# A minibinder at the helix and strand edge of an antibiotic biosynthesis monooxygenase

A phenylalanine on a helix, lying near the edge of a β-strand, was the landmark of this site. The target was an antibiotic biosynthesis monooxygenase from Alphaproteobacteria, and the binder was an 80-residue miniprotein. Every structure and binding outcome here was computed, and nothing was measured.

Target sequence: MMTTLRLQTSAILLAGSIFNGGGAMAQEGPGQGYARIANGAYSVVAEVRAKPGKEAELRAITLPLIELVRGDPANLVYFLQENRETPGHFIFYEIFANEADFEAHNAMPYVQEWFAKLPDLAEGGVKVMRMQVLAPAGN

Starting binder: MKLEVDVYKLDLEDFEDAEEAIEAVEYLLEEERKKKGEPKKVLRINIVDKNGDTTIFAWPADEGSAEKAKKVLEEYLESL

A model of the two together, with the target as the first chain:
């Protein structure tokens, strides 16, 4: 009768020790981004709509904002979204620690330059709803 | 180039809701952009409704002319 003893005990030890010691990626697990956002954090939902026929141009000047904003640690969350049913209808979902950080963001030259292009490309201005993040006590 | 921004909050006492003011400001903005090239200064016009929701327009302004732009806006809105 062959014993199972000689065969399978060595395979278990290889997997655990290598990966437990690695610090490689500073990835946040599920929900960790939300856990870092304090209760009452300043958020906005901003909406812009392209003029008829300006959808592609508005998209083209707006997309570069993503990389510029994500390079600023004051912008805790920044999502640019386009309506699935309505090309040229964009929603910005943004979170800052406080209102002063939001106002500083809007004062940045690249944001001001974006605003200055809107009269030719967008209708109805930029509509902003001012929000606060609701988070569990202890955030 | 560094773009300067002023902020102006529109008084809505003469409007039932912000939609009339938004349409009026947009109309006048369309007329103003026909007159101006690329601005070096922008007047941001904040139209705040009863719920605190804000509509923001970027008004092209000449250097040192934000007060003139405010006057033009106020005179037009009063004429409605």
């Amino acid at each position: 009768m062959m014993t199972t003893l000689r065969l399978q005990t060595s395979a278990i030890l290889l997997a655990g020790s290598i990966f437990n010691g690695g610090g490689a990626m500073a990835q946040e697990g599920p929900g960790q981004g939300y856990a870092r956002i304090a209760n009452g954090a300043y958020s906005v939902v901003a909406e812009v709509r392209a003029k008829p026929g300006k959808e592609a141009e508005l998209r083209a000047i707006t997309l570069p904002l993503i990389e510029l904003v994500r390079g600023d640690p004051a912008n805790l969350v920044y999502f640019l979204q386009e309506n699935r049913e309505t090309p040229g209808h964009f929603i910005f979902y943004e979170i800052f620690a406080n209102e002063a950080d939001f106002e500083a963001h809007n004062a940045m030259p690249y944001v001001q330059e974006w605003f200055a292009k809107l009269p030719d490309l967008a209708e109805g201005g930029v509509k902003v709803m001012r929000m606060q993040v609701l988070a569990p006590a202890g955030n | 180039m560094k773009l300067e921004v002023d902020v102006y909050k529109l008084d809505l006492e003469d409007f039932e809701d912000a939609e009339e003011a938004i349409e009026a400001v947009e109309y006048l903005l369309e007329e103003e952009r026909k007159k101006k090239g690329e601005p070096k200064k922008v007047l941001r016009i904040n139209i705040v409704d009863k719920n605190g929701d804000t509509t923001i327009f970027a008004w092209p302004a000449d250097e040192g002319s934000a007060e003139k732009a405010k006057k033009v806006l106020e005179e037009y809105l009063e004429s409605l």

That phenylalanine was the target's F115. In the starting model, binder strand 3 lay against it and paired with the target's strand through backbone hydrogen bonds, T54 to V128 and I56 to V126. Binder helix 1 added salt bridges from E30 to target K51 and from R33 to target D120.

Each mutant was built on the template, the best design up to that point, and compared with it. All changes were in the binder.

## The glycine loop and the strand edge

The first mutant was L3K+E26M. Loop residue L3 had grazed target Q112 and A116, while E26 on helix 1 had hydrogen-bonded to the backbone of target G124. Computed binding went down. Neither new residue held a steady contact, and the binder shifted. Methionine cannot replace a carboxylate's hydrogen bond, which may have mattered, though the lysine could also have been responsible.

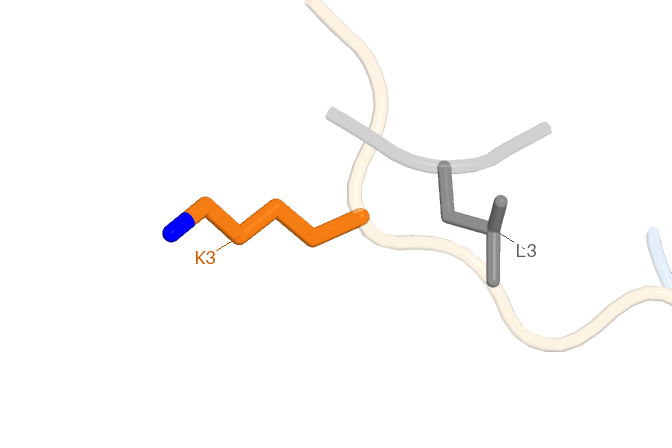
L3K, with the old binder laid onto the new pose and no target residue near enough to draw; close-ups show old side chains in gray, new ones in orange and target residues in blue. Throughout, dashed lines are the polar contacts of just the one model drawn; a bond that most other predictions lack is treated as absent in the text.

I56E+E74K altered strand 3 and helix 2. I56 had rested against target F115 and V128 while pairing with V126, and E74 had no lasting partner. Computed binding stayed about level, so the template was retained. E56 preserved those contacts and added a hydrogen bond to target N106, while K74 found no partner. The pose shifted, gaining some contacts but bringing binder E75 near the like-charged target E123. Glutamate's methylene groups apparently could supply some of isoleucine's packing.

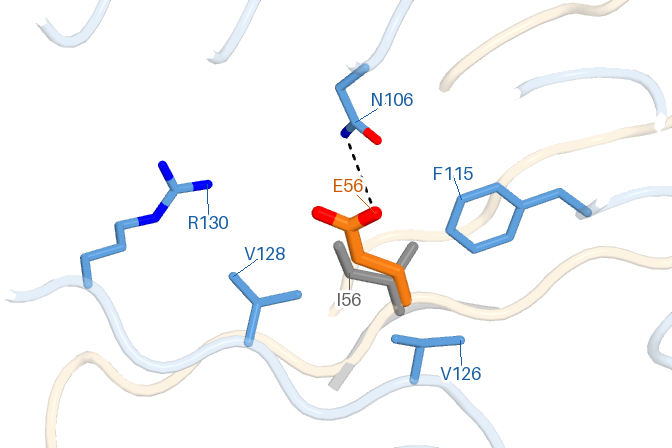
I56E beside target N106, F115, V126, V128 and R130.

E26A+E78D removed the side chain that bonded to target G124 and shortened a helix 2 residue with no steady contact. By the model, this mutant was far less likely to bind, and it could not be placed reliably on the target. Both substitutions of E26 had now accompanied a decline, suggesting that its hydrogen bond helped this template, although neither was tested alone.

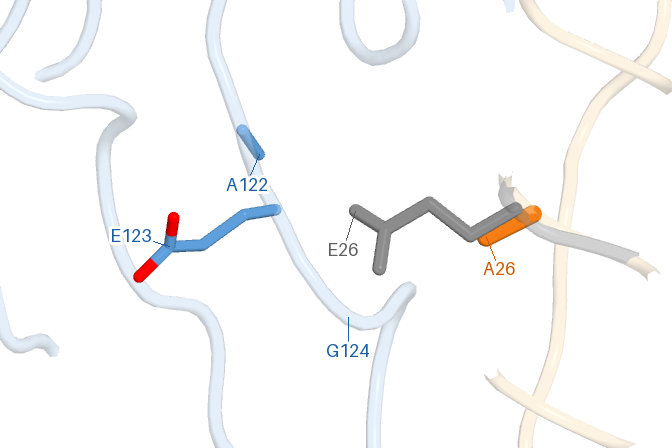
E26A, laid onto the earlier design's pose, near target A122, E123 and G124.

## The face of the target helix

In L3N+A58F, the old leucine had lightly touched target Q112 and A116, and the alanine on strand 3 had sat against target F115. The pair was inferior by the score. N3 only brushed Q112, whereas F58 contacted both Q112 and F115. The binder moved, and its R44 gained a salt bridge to target E103. The larger ring may have displaced a close fit, but the loss of L3 was another possible cause.

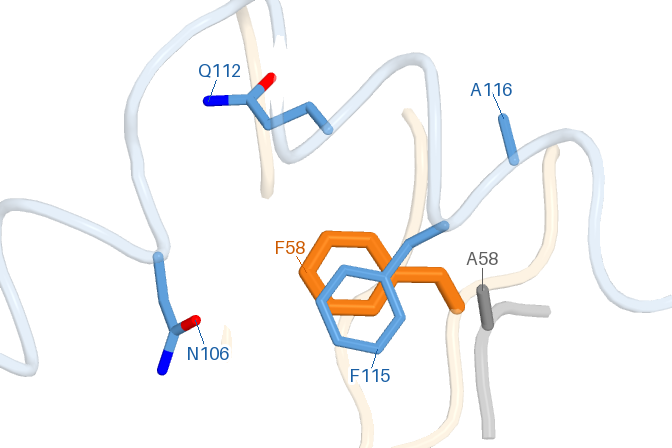
A58F among target N106, Q112, F115 and A116.

D6N+P60Y changed residues on strands 1 and 3, neither of which had a steady target contact. This mutant was predicted to bind more tightly and became the template. In the adjusted pose, Y60 lay against target A116, while N6 remained unengaged. An aromatic ring can cover a small exposed methyl group, and replacing proline restores a backbone NH. Either effect could have helped, as could removing the charge at position 6.

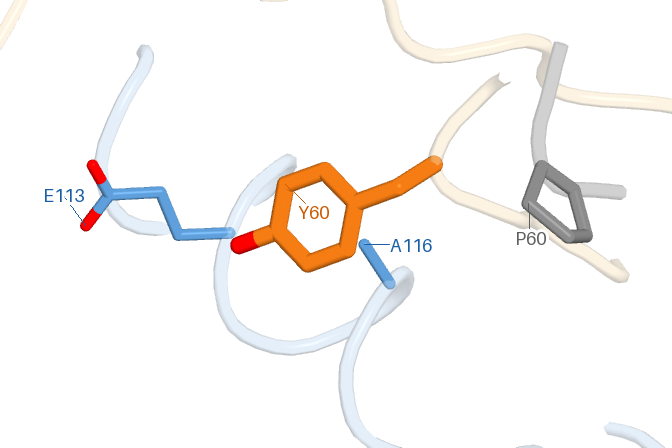
P60Y next to target E113 and A116.

Next came R44I+F57M. R44 on strand 2 had hydrogen-bonded to the backbone of target N106, and F57 on strand 3 had covered target G124 and G125. The score was essentially unchanged, and the template stayed. I44 settled against target Q112 and F115, but M57 barely reached the glycines. As the pose shifted, binder A58 moved from target F115 to P119, and binder V5 and W59 lost contacts. Gains and losses may have cancelled.

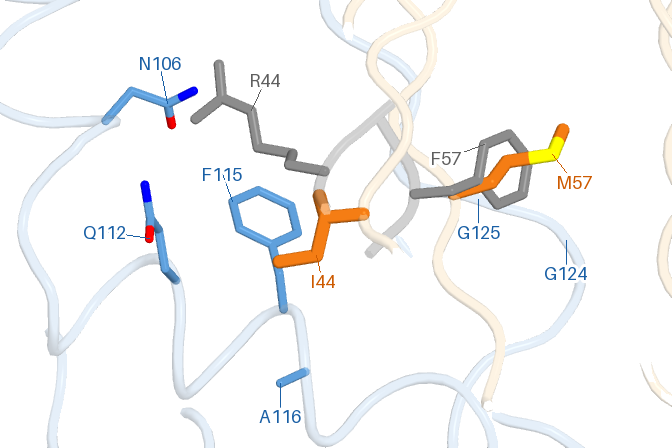
R44I and F57M with target N106, Q112, F115, A116, G124 and G125.

E38D+K40P changed a loop residue and one on strand 2, both without steady target partners. Computed binding fell sharply. The new residues made no contacts either, but the binder shifted and its T54 lost a hydrogen bond to target R130. Proline restricts the backbone and lacks an NH, so it may have distorted the strand that supported the binding face.

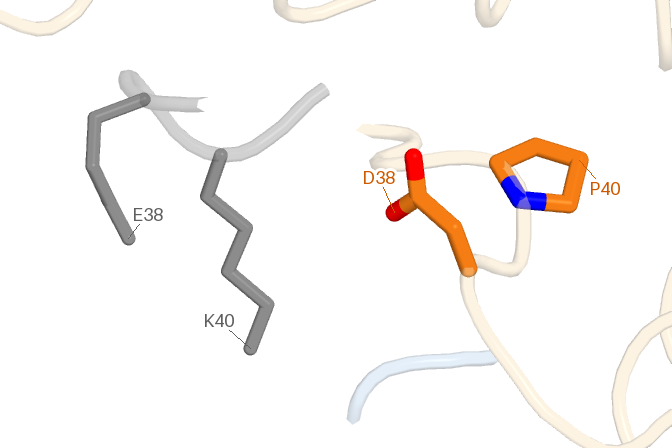
K40P and E38D, with the old binder laid onto the new pose and no target residue within drawing range.

## The sheet across the helix and strand

R44H+I56E replaced the arginine bonded to target N106 and the isoleucine touching target F115 and V128. The combination was superior by the score and was carried forward as the template. H44 hydrogen-bonded to target Q112 and lay against both Q112 and F115. E56 kept the packing and strand pairing and formed a salt bridge with target R130, which lost its bond to binder T54. Binder L3 and V72 also reached target P109 and P119, respectively.

Both new side chains offered a polar group together with a surface for packing, plausibly suiting this mixed patch. I56E had brought no gain with E74K, when no R130 bridge formed, so its value may have depended on context.

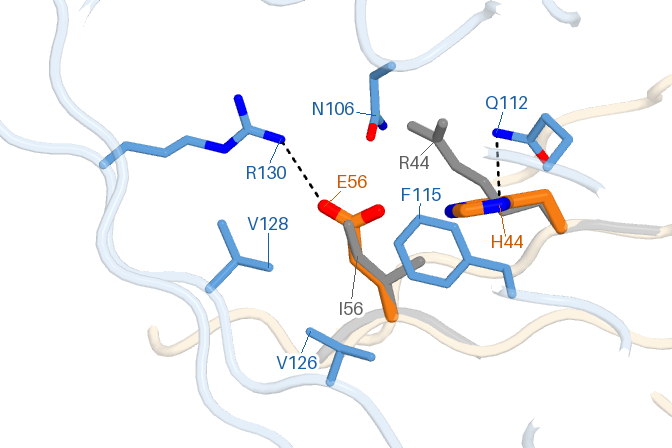
R44H and I56E, with the old binder laid onto the new pose, near target N106, Q112, F115, V126, V128 and R130.

F57R+A58L altered neighbours on strand 3 that had touched the target's glycine pair and F115, respectively. The mutant was predicted to bind much more weakly, and no dependable pose emerged. Arginine may have been a poor cover for the glycines, or leucine too bulky beside F115. Crowding would also fit the earlier decline with A58F, but neither enlargement was isolated.

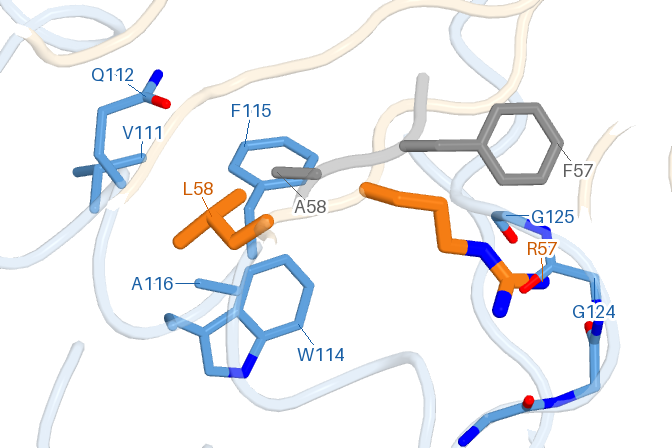
F57R and A58L, laid onto the earlier design's pose, around target Q112, F115, A116, G124 and G125.

## The rim of the interface

V7R+A24S changed positions on strand 1 and helix 1 that had no regular contact with the target. Computed binding held steady, and the changes were not kept. R7 formed a salt bridge with target E103, while S24 stayed unengaged. An exposed ion pair competes with water, which may explain why this one brought no evident benefit.

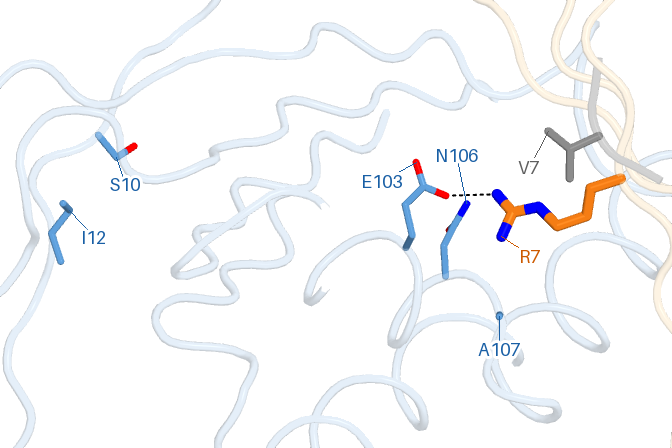
V7R near target S10, I12, E103, N106 and A107.

A61V enlarged a residue in the loop after strand 3, where alanine had made no steady contact. By the model, this mutant was more likely to bind, and it became the template. V61 had no target partner either, but binder L10 now touched target L5, and binder V42 touched target A116. The effect seemed indirect, perhaps a firmer loop, and the contacts did not establish its cause.

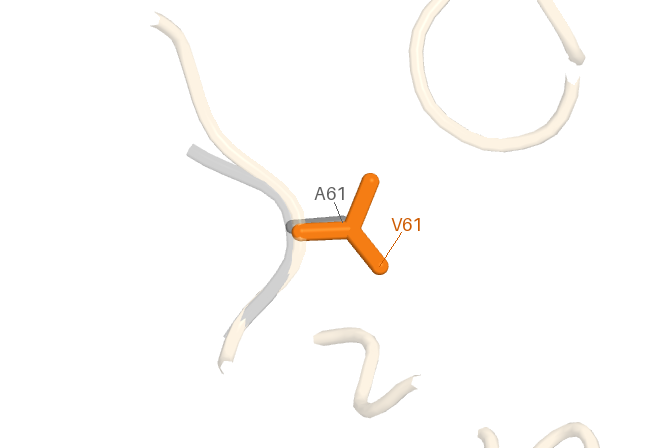
A61V, with no target residue close enough to appear.

D11N removed a charge from strand 1 at a position with no steady partner. It scored about the same, leaving the template in place. N11 was also unengaged, and a shift separated binder Y8 and L10 from target L7 and L5. Those contacts with the target's N-terminal segment thus seemed dispensable here.

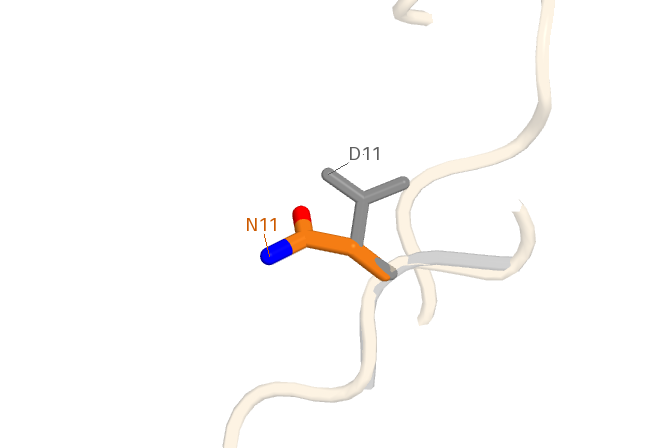
D11N, with no target residue nearby to draw.

## The side chains of strand 3

W59I replaced the tryptophan that had lain against target P119. Computed binding dropped steeply. The binder adopted a different pose, in which I59 merely grazed target G125. A broad aromatic face stacks well on a proline ring, and isoleucine probably could not provide that seat. As a single change, this tied the loss directly to position 59.

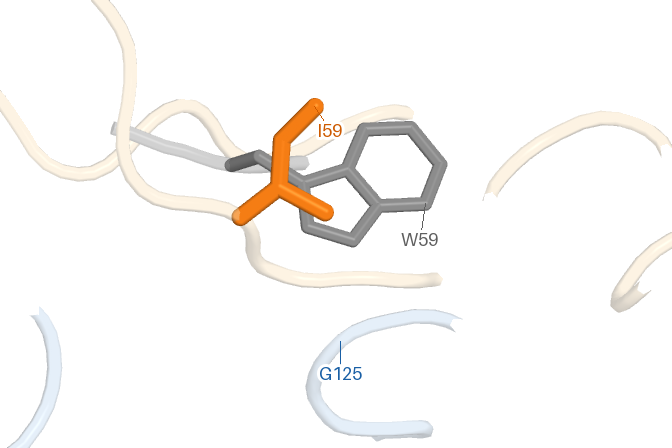
W59I, with the old binder laid onto the new pose, beside target G125.

T55W put a large ring where threonine had nestled against target G125 and V126. The result was far inferior by the score. W55 touched target K127 instead, and the shifted binder lost the contacts of its Y8 and L10. Threonine is compact and favors strands, whereas tryptophan probably did not fit so close to the paired backbones.

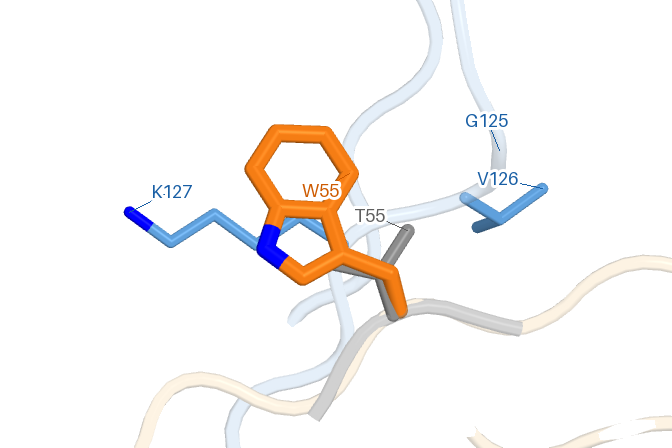
T55W alongside target G125, V126 and K127.

## The target's N-terminal segment and the polar contacts

In E4P+L28K, E4 on strand 1 had brushed target I12, and L28 on helix 1 had touched target L7. The model predicted weaker binding. Neither replacement held a contact, and binder Y8 and L10 also lost theirs. The shifted pose gained a salt bridge from binder K41 to target E113, without making up the difference. Proline in a strand and a charge in place of a nonpolar contact were both plausible causes.

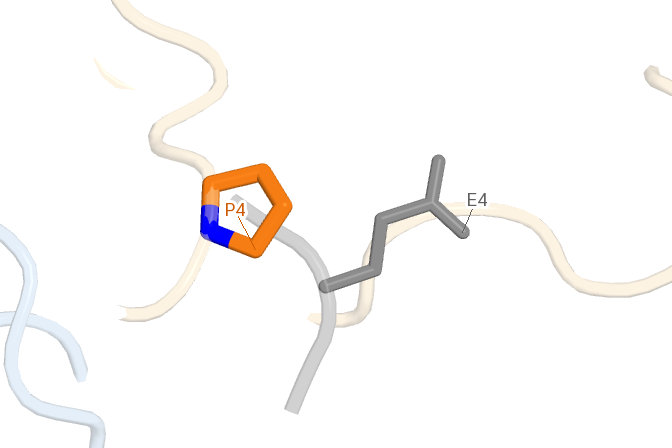
E4P, with the old binder laid onto the new pose and no target residue in drawing range.

H44R restored the original arginine where histidine had bonded to target Q112 and rested against Q112 and F115. Computed binding went down. R44 made the same kinds of contact, so these did not explain the result; elsewhere, binder L10 left target L5 and binder V72 reached target G124. This reversal showed that the model preferred histidine to arginine here, perhaps because a compact ring is easier to hold in place.

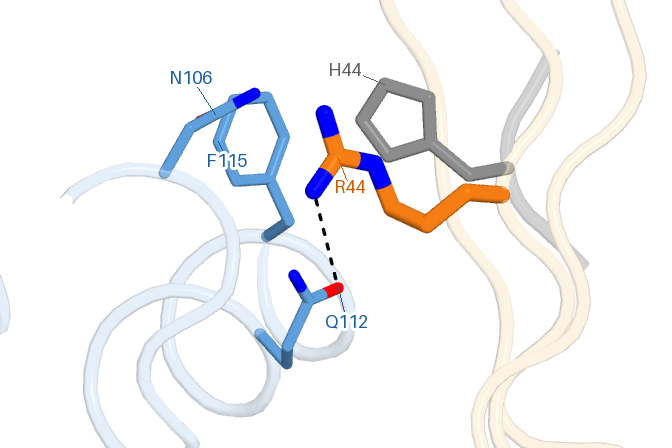
H44R beside target N106, Q112 and F115.

N6I+E56I replaced an asparagine that had skimmed target T9 and S10 and the glutamate that had bridged to target R130. This mutant was much less likely to bind, by the model. I56 touched target F115 and V128 and kept the backbone pairing, but could not form the salt bridge. I6 had no steady partner, and binder L10 lost target L5. The result supported a role for the bridge, although N6I may have contributed.

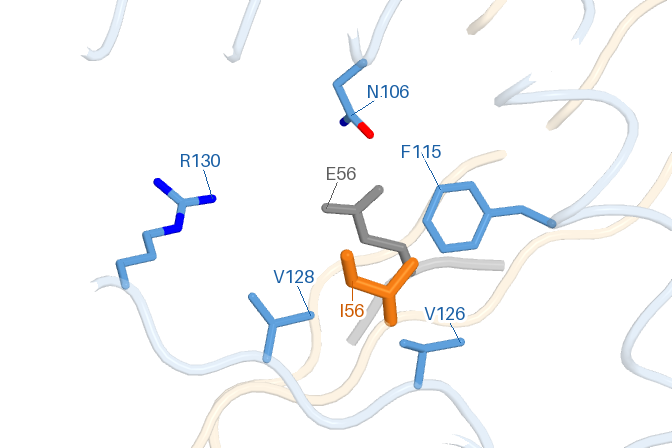
E56I among target N106, F115, V126, V128 and R130.

D14W+K40Y replaced an unengaged loop aspartate and a strand 2 lysine that by now formed a salt bridge with target E113. It was predicted to bind more weakly. Neither aromatic residue found a steady partner. Binder K41 took over the bridge, but the shifted binder lost contacts with target L5, L7 and V126. The added rings may have disturbed the fit without supplying any new packing.

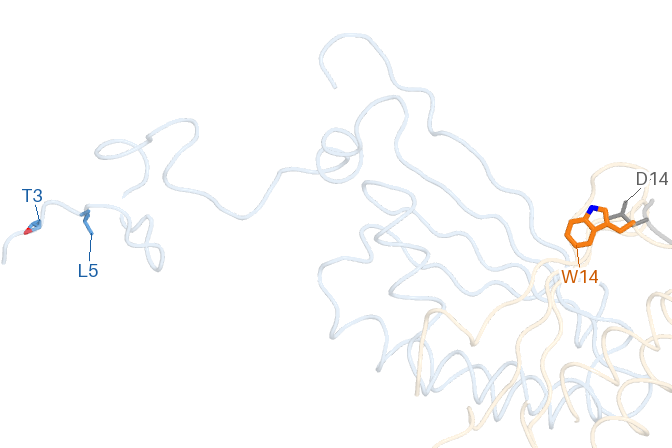
D14W near target T3 and L5.

## The assembled interface

The best design was the template produced by A61V, carrying D6N+R44H+I56E+P60Y+A61V. It was far superior to the start by the score, and its interface was predicted with confidence.

Final binder: MKLEVNVYKLDLEDFEDAEEAIEAVEYLLEEERKKKGEPKKVLHINIVDKNGDTTEFAWYVDEGSAEKAKKVLEEYLESL

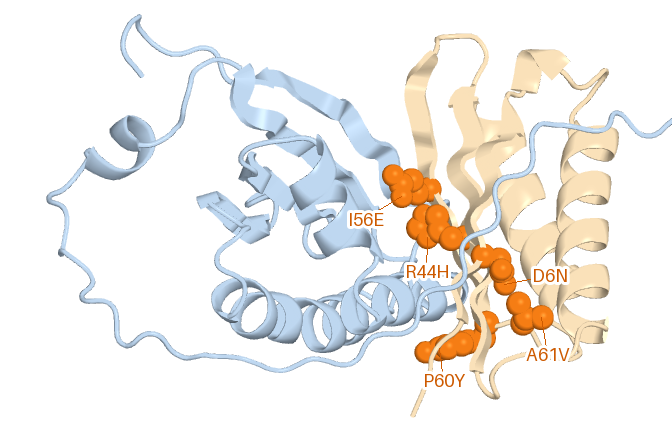
The whole final complex, with the target in pale blue, the binder in pale orange and side chains that differ from the start as orange spheres.

The predictions favored a binder whose strand 3 paired with target V126 and V128 through positions 56 and 54. Along that strand, they favored compact T55 against target G125, tryptophan at 59 against target P119 and, less certainly, small A58 against target F115 and tyrosine at 60 over target A116. F57 covered the target's glycines, though methionine was tolerated in one pair.

At the polar patch, the model preferred histidine at 44 for target Q112 and F115, and probably glutamate at 56 for target R130. Binder K40, K68 and E75 complemented target E113, D120 and K51 around the rim, while valine at 61 helped without a direct contact.

The predictions argued most clearly against bulk at 55 and loss of the ring at 59. Paired changes also suggested avoiding larger residues at 58, replacement of E26, and new prolines in strands. Extra salt bridges at the rim did not by themselves ensure better computed binding.